# A minibinder against an MmcQ/YjbR family protein

The binder covered a surface made mostly of loops on its target, an MmcQ/YjbR family DNA-binding protein from Lactobacillales. Tryptophans and tyrosines gave the patch an aromatic character, while lysines and arginines, some from the adjoining strands, supplied positive charge. All the structures here were computed, so every effect on binding is a prediction rather than a measurement.

Target sequence: MNRTDIFEYVKNKYLTDPEYLWKKYPRYAVLRHQDSRKWYAIIMDVDKVKLDVTEDIGVEDLIDIKLPPETISNLHEFPEFLPAYHMNKTHWISVRLELAKAEELTNLIDESFRLTE

Starting sequence of the 69-residue binder: QLSDREAMQRVKAIFEAAGGGDTSPEVREKVEAALGVPVTQKEMDRLLFLEMAEEELALRRAIRRLRSR

Co-folded model of the target and the binder:
């Protein structure tokens, strides 16, 4: 499930359109609630060197989601999860889109949406 | 009158207490009170990102700009 698939999912389910808030990061996409304006996900294109997960070069997409701190602590055992890139590491976690399964991603997005309601 | 550094620390505490990613009207009102100036939604989004990315110099500079207008 890539970023385009995620945008289609949240548009259909939550009526979310991605928002691009910063000129310096033109591909950073914020997914937020329409009324409260709370963020429930952020998709970022990040240089693999900065992630220290491989010796490969290039860019990969991460999605940051908000979860309970205990849940985040338990998820760090699995390779698709990283400490939140740019976001608060206690309440947010990064998911590598190239490793995560579609059902896992949609479940995590849905949980983040409910937690930020 | 808070210094820019003190105002920045107050804003960081507000965002941390909200759990991150929260630019709701309730949090915005607290940030406005701490800064002593109105804050738009776009400005809230920028302040929150800078706080969460731990860019303290940029955050303090953004706060100074808001308070000086």
């Amino acid at each position: 499930m890539n970023r385009t698939d995620i945008f289609e999912y949240v548009k259909n389910k939550y009526l979310t359109d991605p928002e691009y808030l910063w000129k310096k990061y033109p591909r950073y996409a914020v997914l937020r609630h329409q009324d409260s304006r709370k963020w429930y996900a952020i998709i970022m294109d990040v240089d693999k060197v900065k992630l220290d997960v491989t010796e490969d070069i290039g860019v990969e997409d991460l999605i940051d989601i908000k979860l309970p701190p205990e849940t985040i602590s338990n998820l760090h055992e699995f390779p698709e999860f990283l400490p939140a890139y740019h976001m608060n590491k206690t309440h947010w976690i990064s998911v590598r889109l190239e490793l995560a399964k579609a059902e896992e991603l949609t479940n995590l997005i849905d949980e983040s949406f409910r937690l930020t309601e | 009158q808070l210094s820019d550094r003190e105002a920045m620390q107050r804003v960081k505490a507000i965002f941390e207490a909200a759990g991150g990613g929260d630019t709701s009207p309730e949090v915005r009102e607290k940030v406005e009170a701490a800064l002593g100036v109105p804050v738009t939604q776009k400005e809230m989004d920028r302040l929150l990102f800078l706080e969460m990315a731990e860019e303290e110099l940029a955050l303090r500079r953004a706060i100074r700009r808001l308070r000086s207008r």

Two parts of the binder made most of the starting interface. In the loop after helix 1, the backbones of Gly20 and Gly21 hydrogen-bonded to target Lys66 and Trp39, respectively. Asp22 and Ser24 lay against target Lys38, and Thr23 bonded to target Arg32 and the backbone of Arg37. On helix 3, Asp45 formed a salt bridge with target Arg32, Leu48 met target Trp39, and Phe49 sat among target Trp22, Tyr25 and Tyr28. Further along, Met52 touched target Met87 and Trp92.

Each mutant was made from the best design so far, called the parent. Substitutions always came in groups, so any account of a single residue's role is an inference.

## Helix 3 and the scaffold around it

Mutant 1 combined Ala34Val and Ala62Leu and was predicted to be neutral. These positions, in helices 2 and 4, had no lasting contact with the target before or after. The larger hydrophobic side chains therefore added nothing visible to the interface, and the starting design remained the parent.

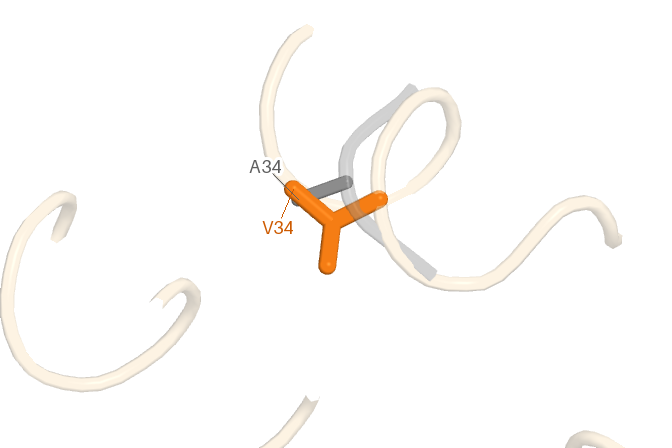
Ala34Val, with the old side chain in gray and the new one in orange; target residues, blue in these close-ups, are too distant to appear here. Here and below, any dashes link polar atoms that lie close in one sampled model; only those that persist from model to model count as bonds in the text.

Mutant 2 carried Asp45Met, Ala53Arg and Glu55Pro, and its predicted binding was far weaker. It could not be placed reliably on the target, leaving only the old contacts to reason from. Asp45 had rested on target Leu21 and paired with Arg32, a charge interaction that methionine cannot supply. Ala53 had fitted against target His86, where arginine may have been too bulky, and proline may have strained the loop at position 55, which had only grazed target Tyr25. The parent was kept.

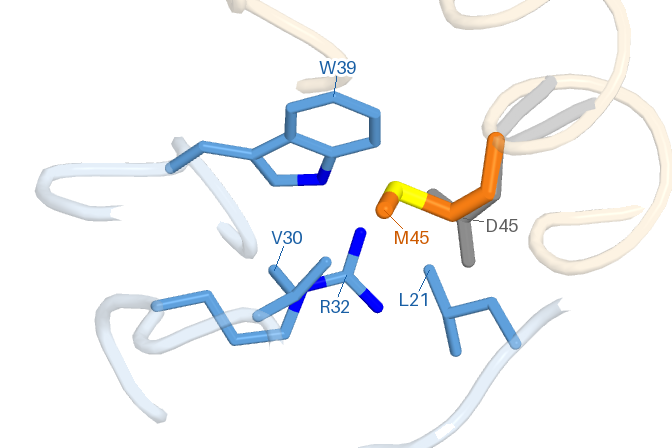
Asp45Met, with the mutant superimposed on the parent's pose beside target Leu21, Val30, Arg32 and Trp39.

In mutant 3, Val27Ile, Leu48Ala and Leu57Arg were together expected to enhance affinity. Only position 48 touched the target, and alanine still reached target Trp39 as leucine had. A methyl group may have been enough to meet the indole ring while letting helix 3 settle more comfortably. However, the substitutions at 27 in helix 2 and 57 in helix 4 could have acted through the binder's fold. All three were carried forward.

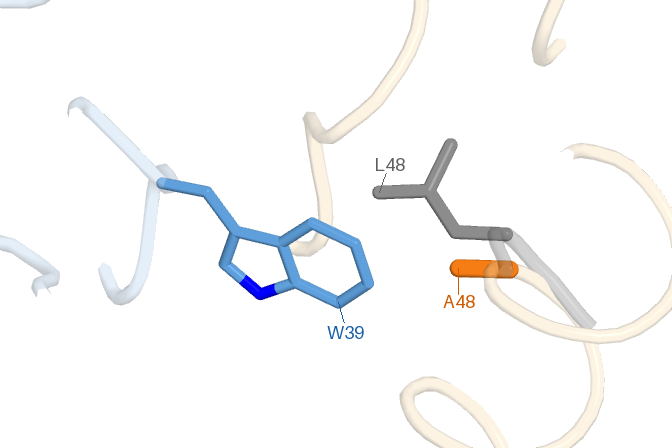
Leu48Ala next to target Trp39.

## Position 23 and the flanks of helix 3

Mutant 4 introduced Thr23Val, Glu43Asp and Arg46Asn, a set predicted to stabilize the complex. In the parent, Thr23 had hydrogen-bonded to the backbone of target Arg37 and leaned on Trp39. Valine, similar in shape but lacking the hydroxyl, gave up the bond and packed against both residues. On helix 3, position 43 stayed clear of the target and position 46 still only brushed target Trp22, while Asp45 gained contact with target Trp39. The added packing may have outweighed the lost bond. This mutant became the parent.

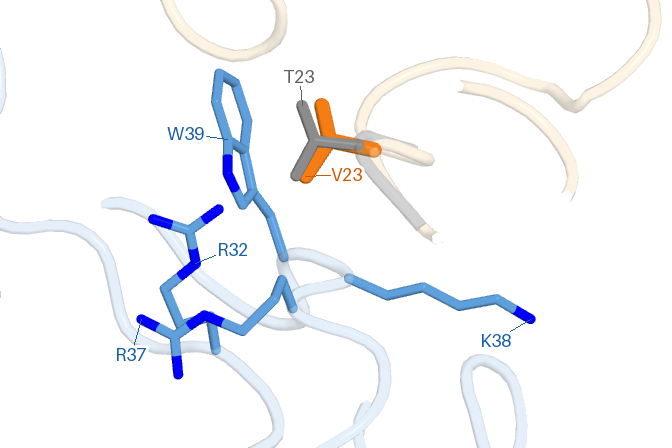
Thr23Val among target Arg32, Arg37, Lys38 and Trp39.

With Glu51Ala and Leu66Ile, in mutant 5, predicted binding was stronger. Neither position, in helices 3 and 4 respectively, engaged the target in either form. Elsewhere, the Gly20 backbone regained its bond to target Lys66 and Met52 reached target Asn88, but Met52 left target Trp39, and Ser24 and Pro25 left target Ser36. This mixed exchange did not clearly explain the gain. Both substitutions passed into the new parent.

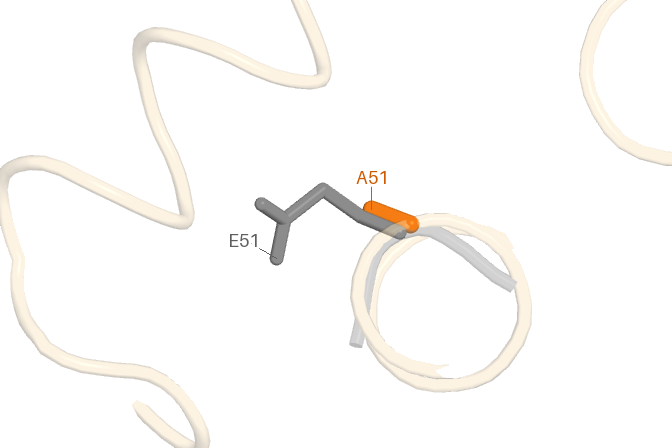
Glu51Ala, with no target residue near enough to be shown.

Mutant 6 brought together Ala18Gly, the reversion Val23Thr and Met52Glu, and was predicted to be beneficial. At the end of helix 1, Gly18 kept the backbone bond that alanine had made to target Lys66. Thr23 recovered its bond to the backbone of target Arg37 while staying against Trp39. Met52 had lain on target Met87 and Asn88, whereas Glu52 lay along His86 and Met87 and hydrogen-bonded to the Asn88 backbone.

Glutamate plausibly suited this site because its methylenes can pack while its carboxylate accepts a hydrogen bond. Since the exchange at position 23 had now accompanied a gain in both directions, neither threonine nor valine was clearly superior. All three substitutions were adopted.

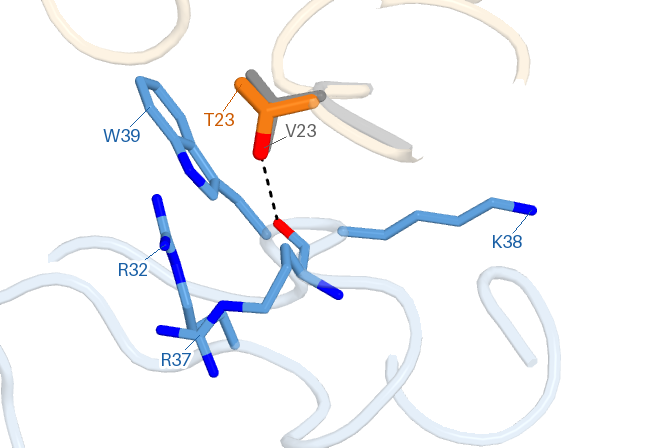
Val23Thr with target Arg32, Arg37, Lys38 and Trp39.

## Helix 3 against the aromatic cluster and target Arg32

Phe49Trp, Glu52Ile and Ala53Gln, in mutant 7, left predicted binding about the same. In the parent, Phe49 contacted target Trp22, Tyr25, Tyr28 and His86, and its backbone bonded to His86. Tryptophan lost Tyr25, kept the rest and extended to target Trp39 and Met87. Meanwhile Ile52 retained only a glancing contact with target His86, and Gln53 lost the faint one that alanine had made there. The broader ring may have offset the losses at 52, or each change may have mattered little. The parent stayed.

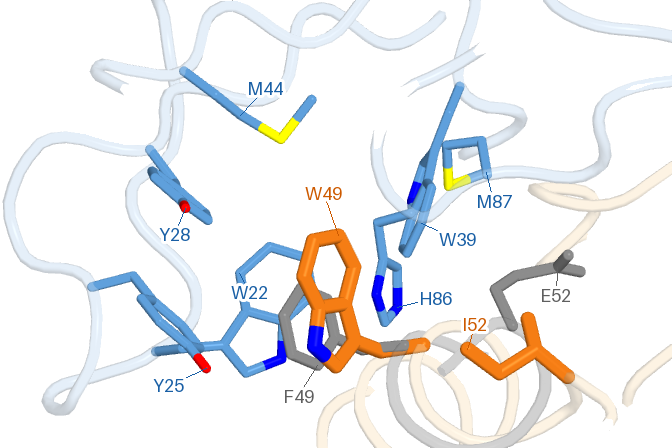
Phe49Trp and Glu52Ile, with target residues including Trp22, Tyr25, Tyr28, Trp39, His86 and Met87.

Mutant 8, with Asp45His, Ala48Ile and Phe49Tyr, was expected to reduce affinity sharply. His45 stayed on target Leu21 and made a backbone bond to Trp22, but the salt bridge to Arg32 was gone. Ile48 still met target Trp39, and Tyr49 hydrogen-bonded to target His86 but no longer reached Tyr28. The binder's loop also loosened, losing the links from Gly20, Thr23 and Ser24 to target Lys66, Arg37 and Lys38, respectively. A missing charge and extra bulk on helix 3 may have shifted the whole binder, and the mutant was dropped.

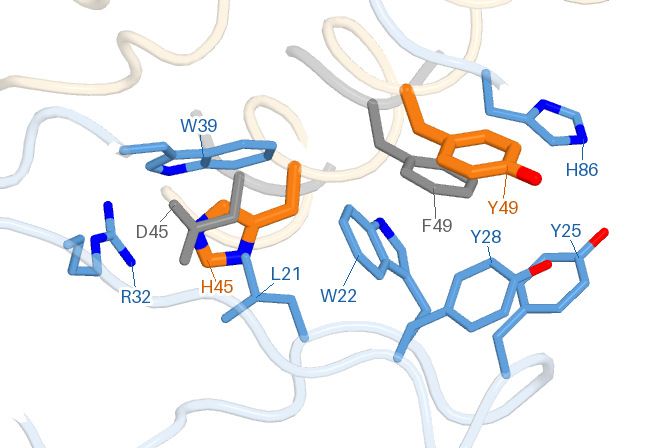
Phe49Tyr and Asp45His facing target Leu21, Trp22, Tyr25, Tyr28, Arg32, Trp39 and His86.

The Asp22Ser, Ala48Leu and Phe49Ala substitutions of mutant 9 were predicted to be strongly deleterious. No dependable bound arrangement emerged. Alanine could hardly span the four target rings that Phe49 had touched, which seemed the likeliest cause. Serine also removed a negative charge beside target Lys38, and leucine restored bulk against target Trp39. None was kept.

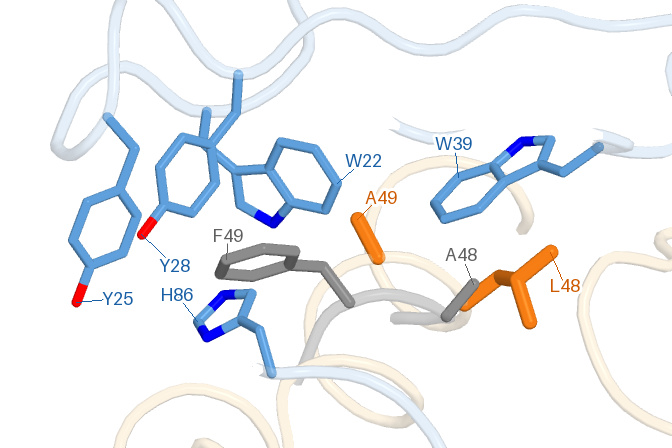
Phe49Ala and Ala48Leu with target Trp22, Tyr25, Tyr28, Trp39 and His86.

Mutant 10 contained Gly19Tyr, Ser24Arg and Phe49Ile, and was predicted to destabilize the complex severely. Its position on the target was uncertain. Isoleucine is hydrophobic, but its branched side chain offers no flat face to the surrounding aromatic rings. In the loop, tyrosine replaced a glycine whose backbone had bonded to target Trp92, and arginine put a positive charge where serine had touched target Lys38. Any of these could have contributed, and the parent was retained.

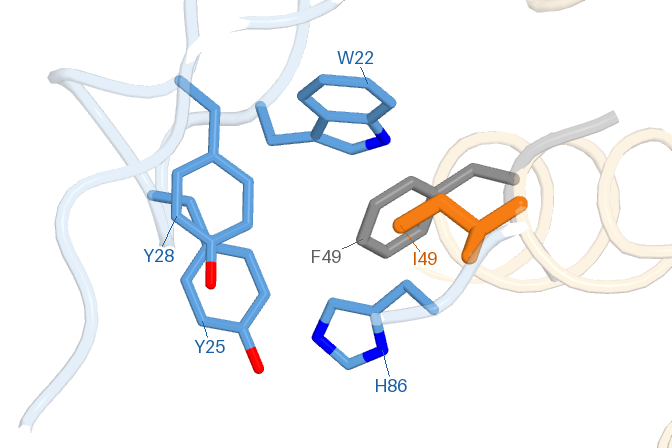
Phe49Ile amid target Trp22, Tyr25, Tyr28 and His86.

For mutant 11, bearing Gln41Asp, Asn46Glu and Phe49Met on helix 3, predicted binding was weaker. Asp41 kept glutamine's contact with target Arg37 and added a salt bridge, while Thr23 and Asp45 gained hydrogen bonds to target Trp39 and Trp22. Against that, Glu46 lost the bond that Asn46 made to target Trp22 in this parent, Met49 touched only Trp22, and Glu52 slipped off target His86. The new polar contacts apparently could not make up for these losses, so the parent stood.

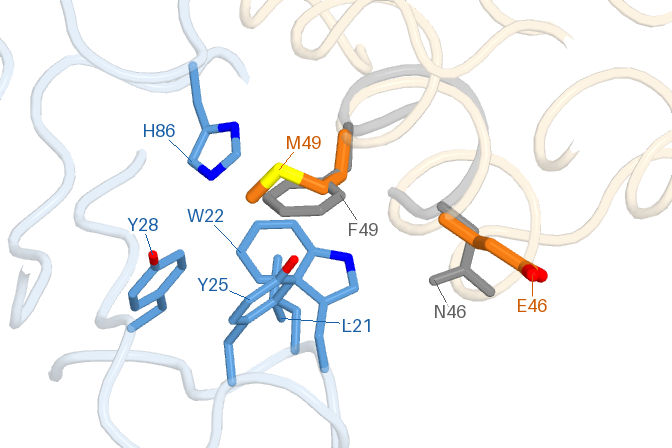
Phe49Met and Asn46Glu near target Leu21, Trp22, Tyr25, Tyr28 and His86.

Asp45Leu, Asn46Phe and Glu52Thr made up mutant 12, which was expected to reduce affinity greatly. The complex could not be modelled with confidence. Leucine could not pair with target Arg32, phenylalanine could not reproduce asparagine's bond to target Trp22, and threonine was probably too short to reach the backbone of target Asn88. Even beside so many aromatic rings, hydrophobic bulk seemed a poor replacement for well-placed polar groups. The mutant was set aside.

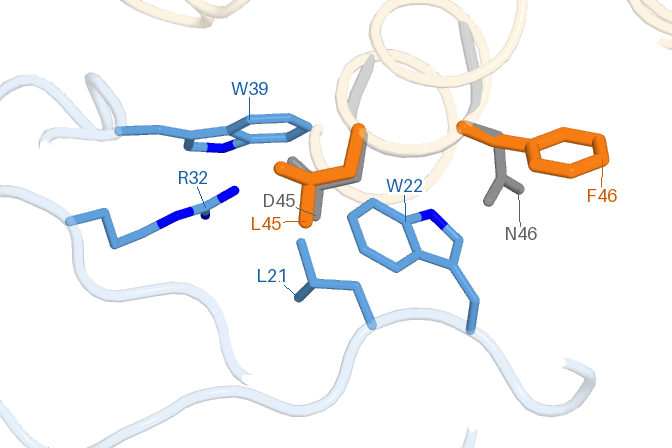
Asp45Leu and Asn46Phe, overlaid on the parent's pose with target Leu21, Trp22, Arg32 and Trp39.

## The glycine-rich loop and its neighbours

Mutant 13 combined Gly20Trp, Gly21Met and Asp45Gln, and predicted binding was much weaker. No convincing placement was found for it. In the parent, the Gly20 backbone bonded to target Lys66 and Trp92, and Gly21 paired with the main chain of target Trp39. Such a close approach probably left little room for large side chains. Glutamine also removed the charge facing target Arg32, so the loop could not take all the blame. The parent was unchanged.

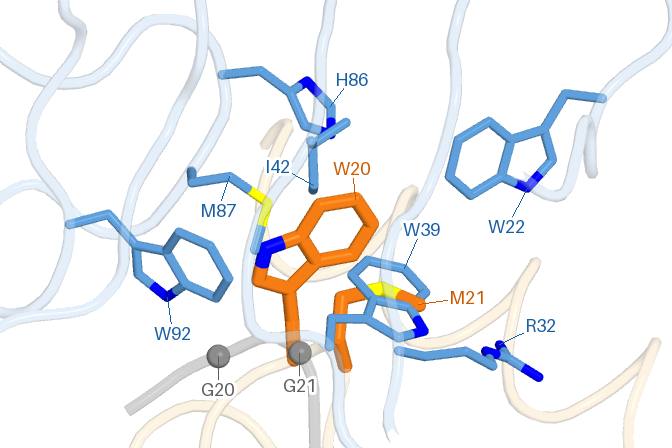
Gly20Trp and Gly21Met, superimposed on the parent's pose, with target residues including Trp22, Arg32, Trp39, Met87 and Trp92.

In mutant 14, Gly20Val and Thr23Ile were predicted to be highly deleterious. Val20 packed against target Trp39 and Met87 but forfeited glycine's backbone bonds. Ile23 touched target Arg37 without bonding to it and lost Trp39. The disturbance spread along the binder, as Gly18, Gly19 and Ser24 lost their links to target Lys66, Trp92 and Lys38, respectively. Because helix 3 was unaltered, loop substitutions alone sufficed for a large predicted loss. Neither was carried forward.

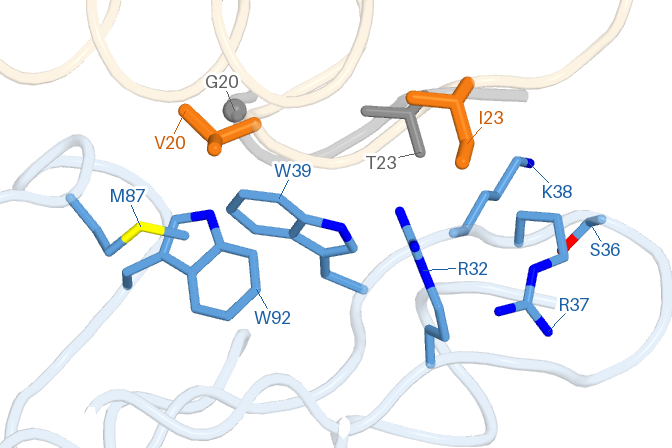
Thr23Ile and Gly20Val with target Arg32, Ser36, Arg37, Lys38, Trp39, Met87 and Trp92.

Mutant 15 carried Gly19Gln, Asn46Met and Phe49Tyr and was predicted to destabilize the complex. Gln19 kept the backbone bond to target Trp92, touched Lys66 and His91, and bonded to Lys66, but binder Gly18 and Gly20 both lost their own bonds to that lysine. Met46 gave up the hydrogen bond to target Trp22, although the Asp45 backbone gained one. Tyr49 bonded to target Tyr25 and again lost Tyr28, suggesting that the hydroxyl changed how the ring sat. New contacts seemed to displace old ones, and the parent was kept.

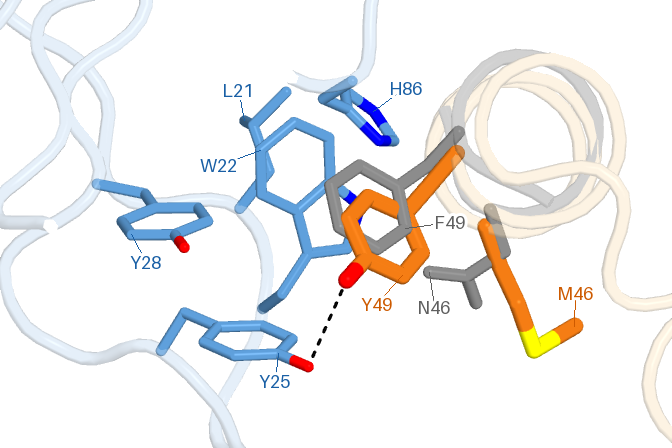
Phe49Tyr and Asn46Met beside target Leu21, Trp22, Tyr25, Tyr28 and His86.

Glu16Lys, Gly19Ser and Ser24Thr, in mutant 16, were expected to reduce affinity substantially. Position 16 on helix 1 still only skimmed target Asn88, and Thr24 stayed on target Lys38. Ser19 made the same contacts that glutamine had, and again its neighbours suffered: Gly18 lost its bond to target Lys66, Gly20 its bond to target Trp92, and Asp22 its contact with target Lys38. A side chain at 19 may have distorted the loop, and lysine at 16 may have been unwelcome near a basic surface. The mutant was discarded.

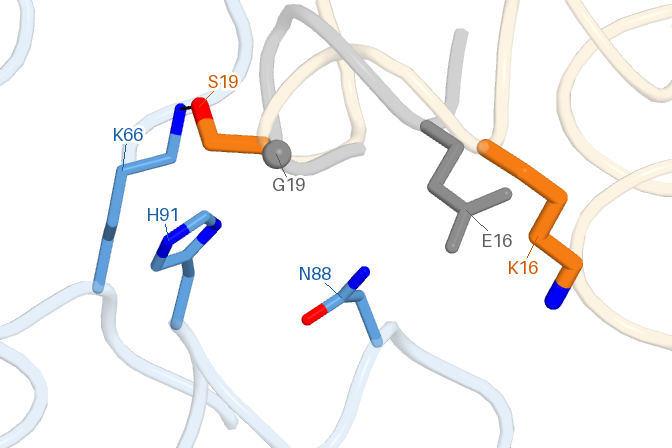
Gly19Ser and Glu16Lys near target Lys66, Asn88 and His91.

Mutant 17 paired Ser24Asp with Ala48Phe, and its predicted binding was far weaker. Locally both looked attractive, since Asp24 added a salt bridge to its contact with target Lys38 and Phe48 reached target Met87 as well as Trp39. Binder Phe49 and Ala53 gained packing too. However, Gly18 and Gly20 lost their bonds to target Lys66, and the Gly19 backbone switched from target Trp92 to Lys66. The large ring at 48 may have pushed the loop out of register, though a cost from Asp24 could not be excluded. Neither substitution was adopted.

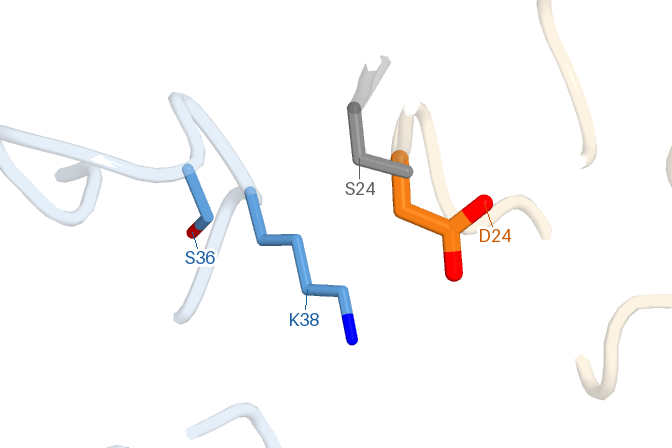
Ser24Asp alongside target Ser36 and Lys38.

## The whole interface

The best design overall was mutant 6, whose predicted binding was far stronger than that of the start and whose interface was modelled with confidence. It carried Ala18Gly, Val27Ile, Glu43Asp, Arg46Asn, Leu48Ala, Glu51Ala, Met52Glu, Leu57Arg and Leu66Ile, with position 23 back at threonine.

Final sequence: QLSDREAMQRVKAIFEAGGGGDTSPEIREKVEAALGVPVTQKDMDNLAFLAEAEEERALRRAIRRIRSR

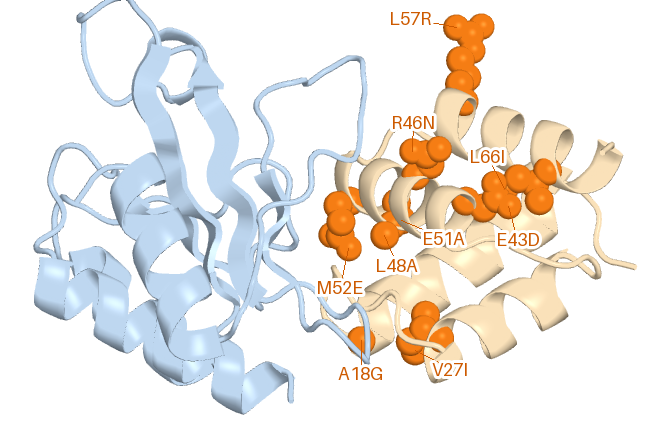
The final complex, with the target in pale blue, the binder in pale orange and the side chains that differ from the start as orange spheres.

The predictions favored a binder that met this target with both bare backbone and a closely fitted helix. Glycines at 18 to 21 laid the main chain against target Lys66, Trp92 and Trp39, and every mutant that added a side chain at 19, 20 or 21 fared worse. Beside target Arg37 and Lys38, the favored loop kept Asp22 and Ser24, with either threonine or valine at 23.

On helix 3, the predictions favored aspartate at 45 for target Arg32, asparagine at 46 for target Trp22, a small alanine at 48 against target Trp39, and phenylalanine at 49 among target Trp22, Tyr25, Tyr28 and His86. Tryptophan at 49 appeared tolerable in one combination. Glutamate at 52 suited the target loop from His86 to Asn88, though that position seemed more forgiving.

Although no substitution was tested alone, the predictions argued against removing the charge at 45, enlarging 48, or placing tyrosine or a nonaromatic residue at 49. They also disfavored extra packing or salt bridges that came at the expense of the aromatic contacts or the loop's backbone hydrogen bonds.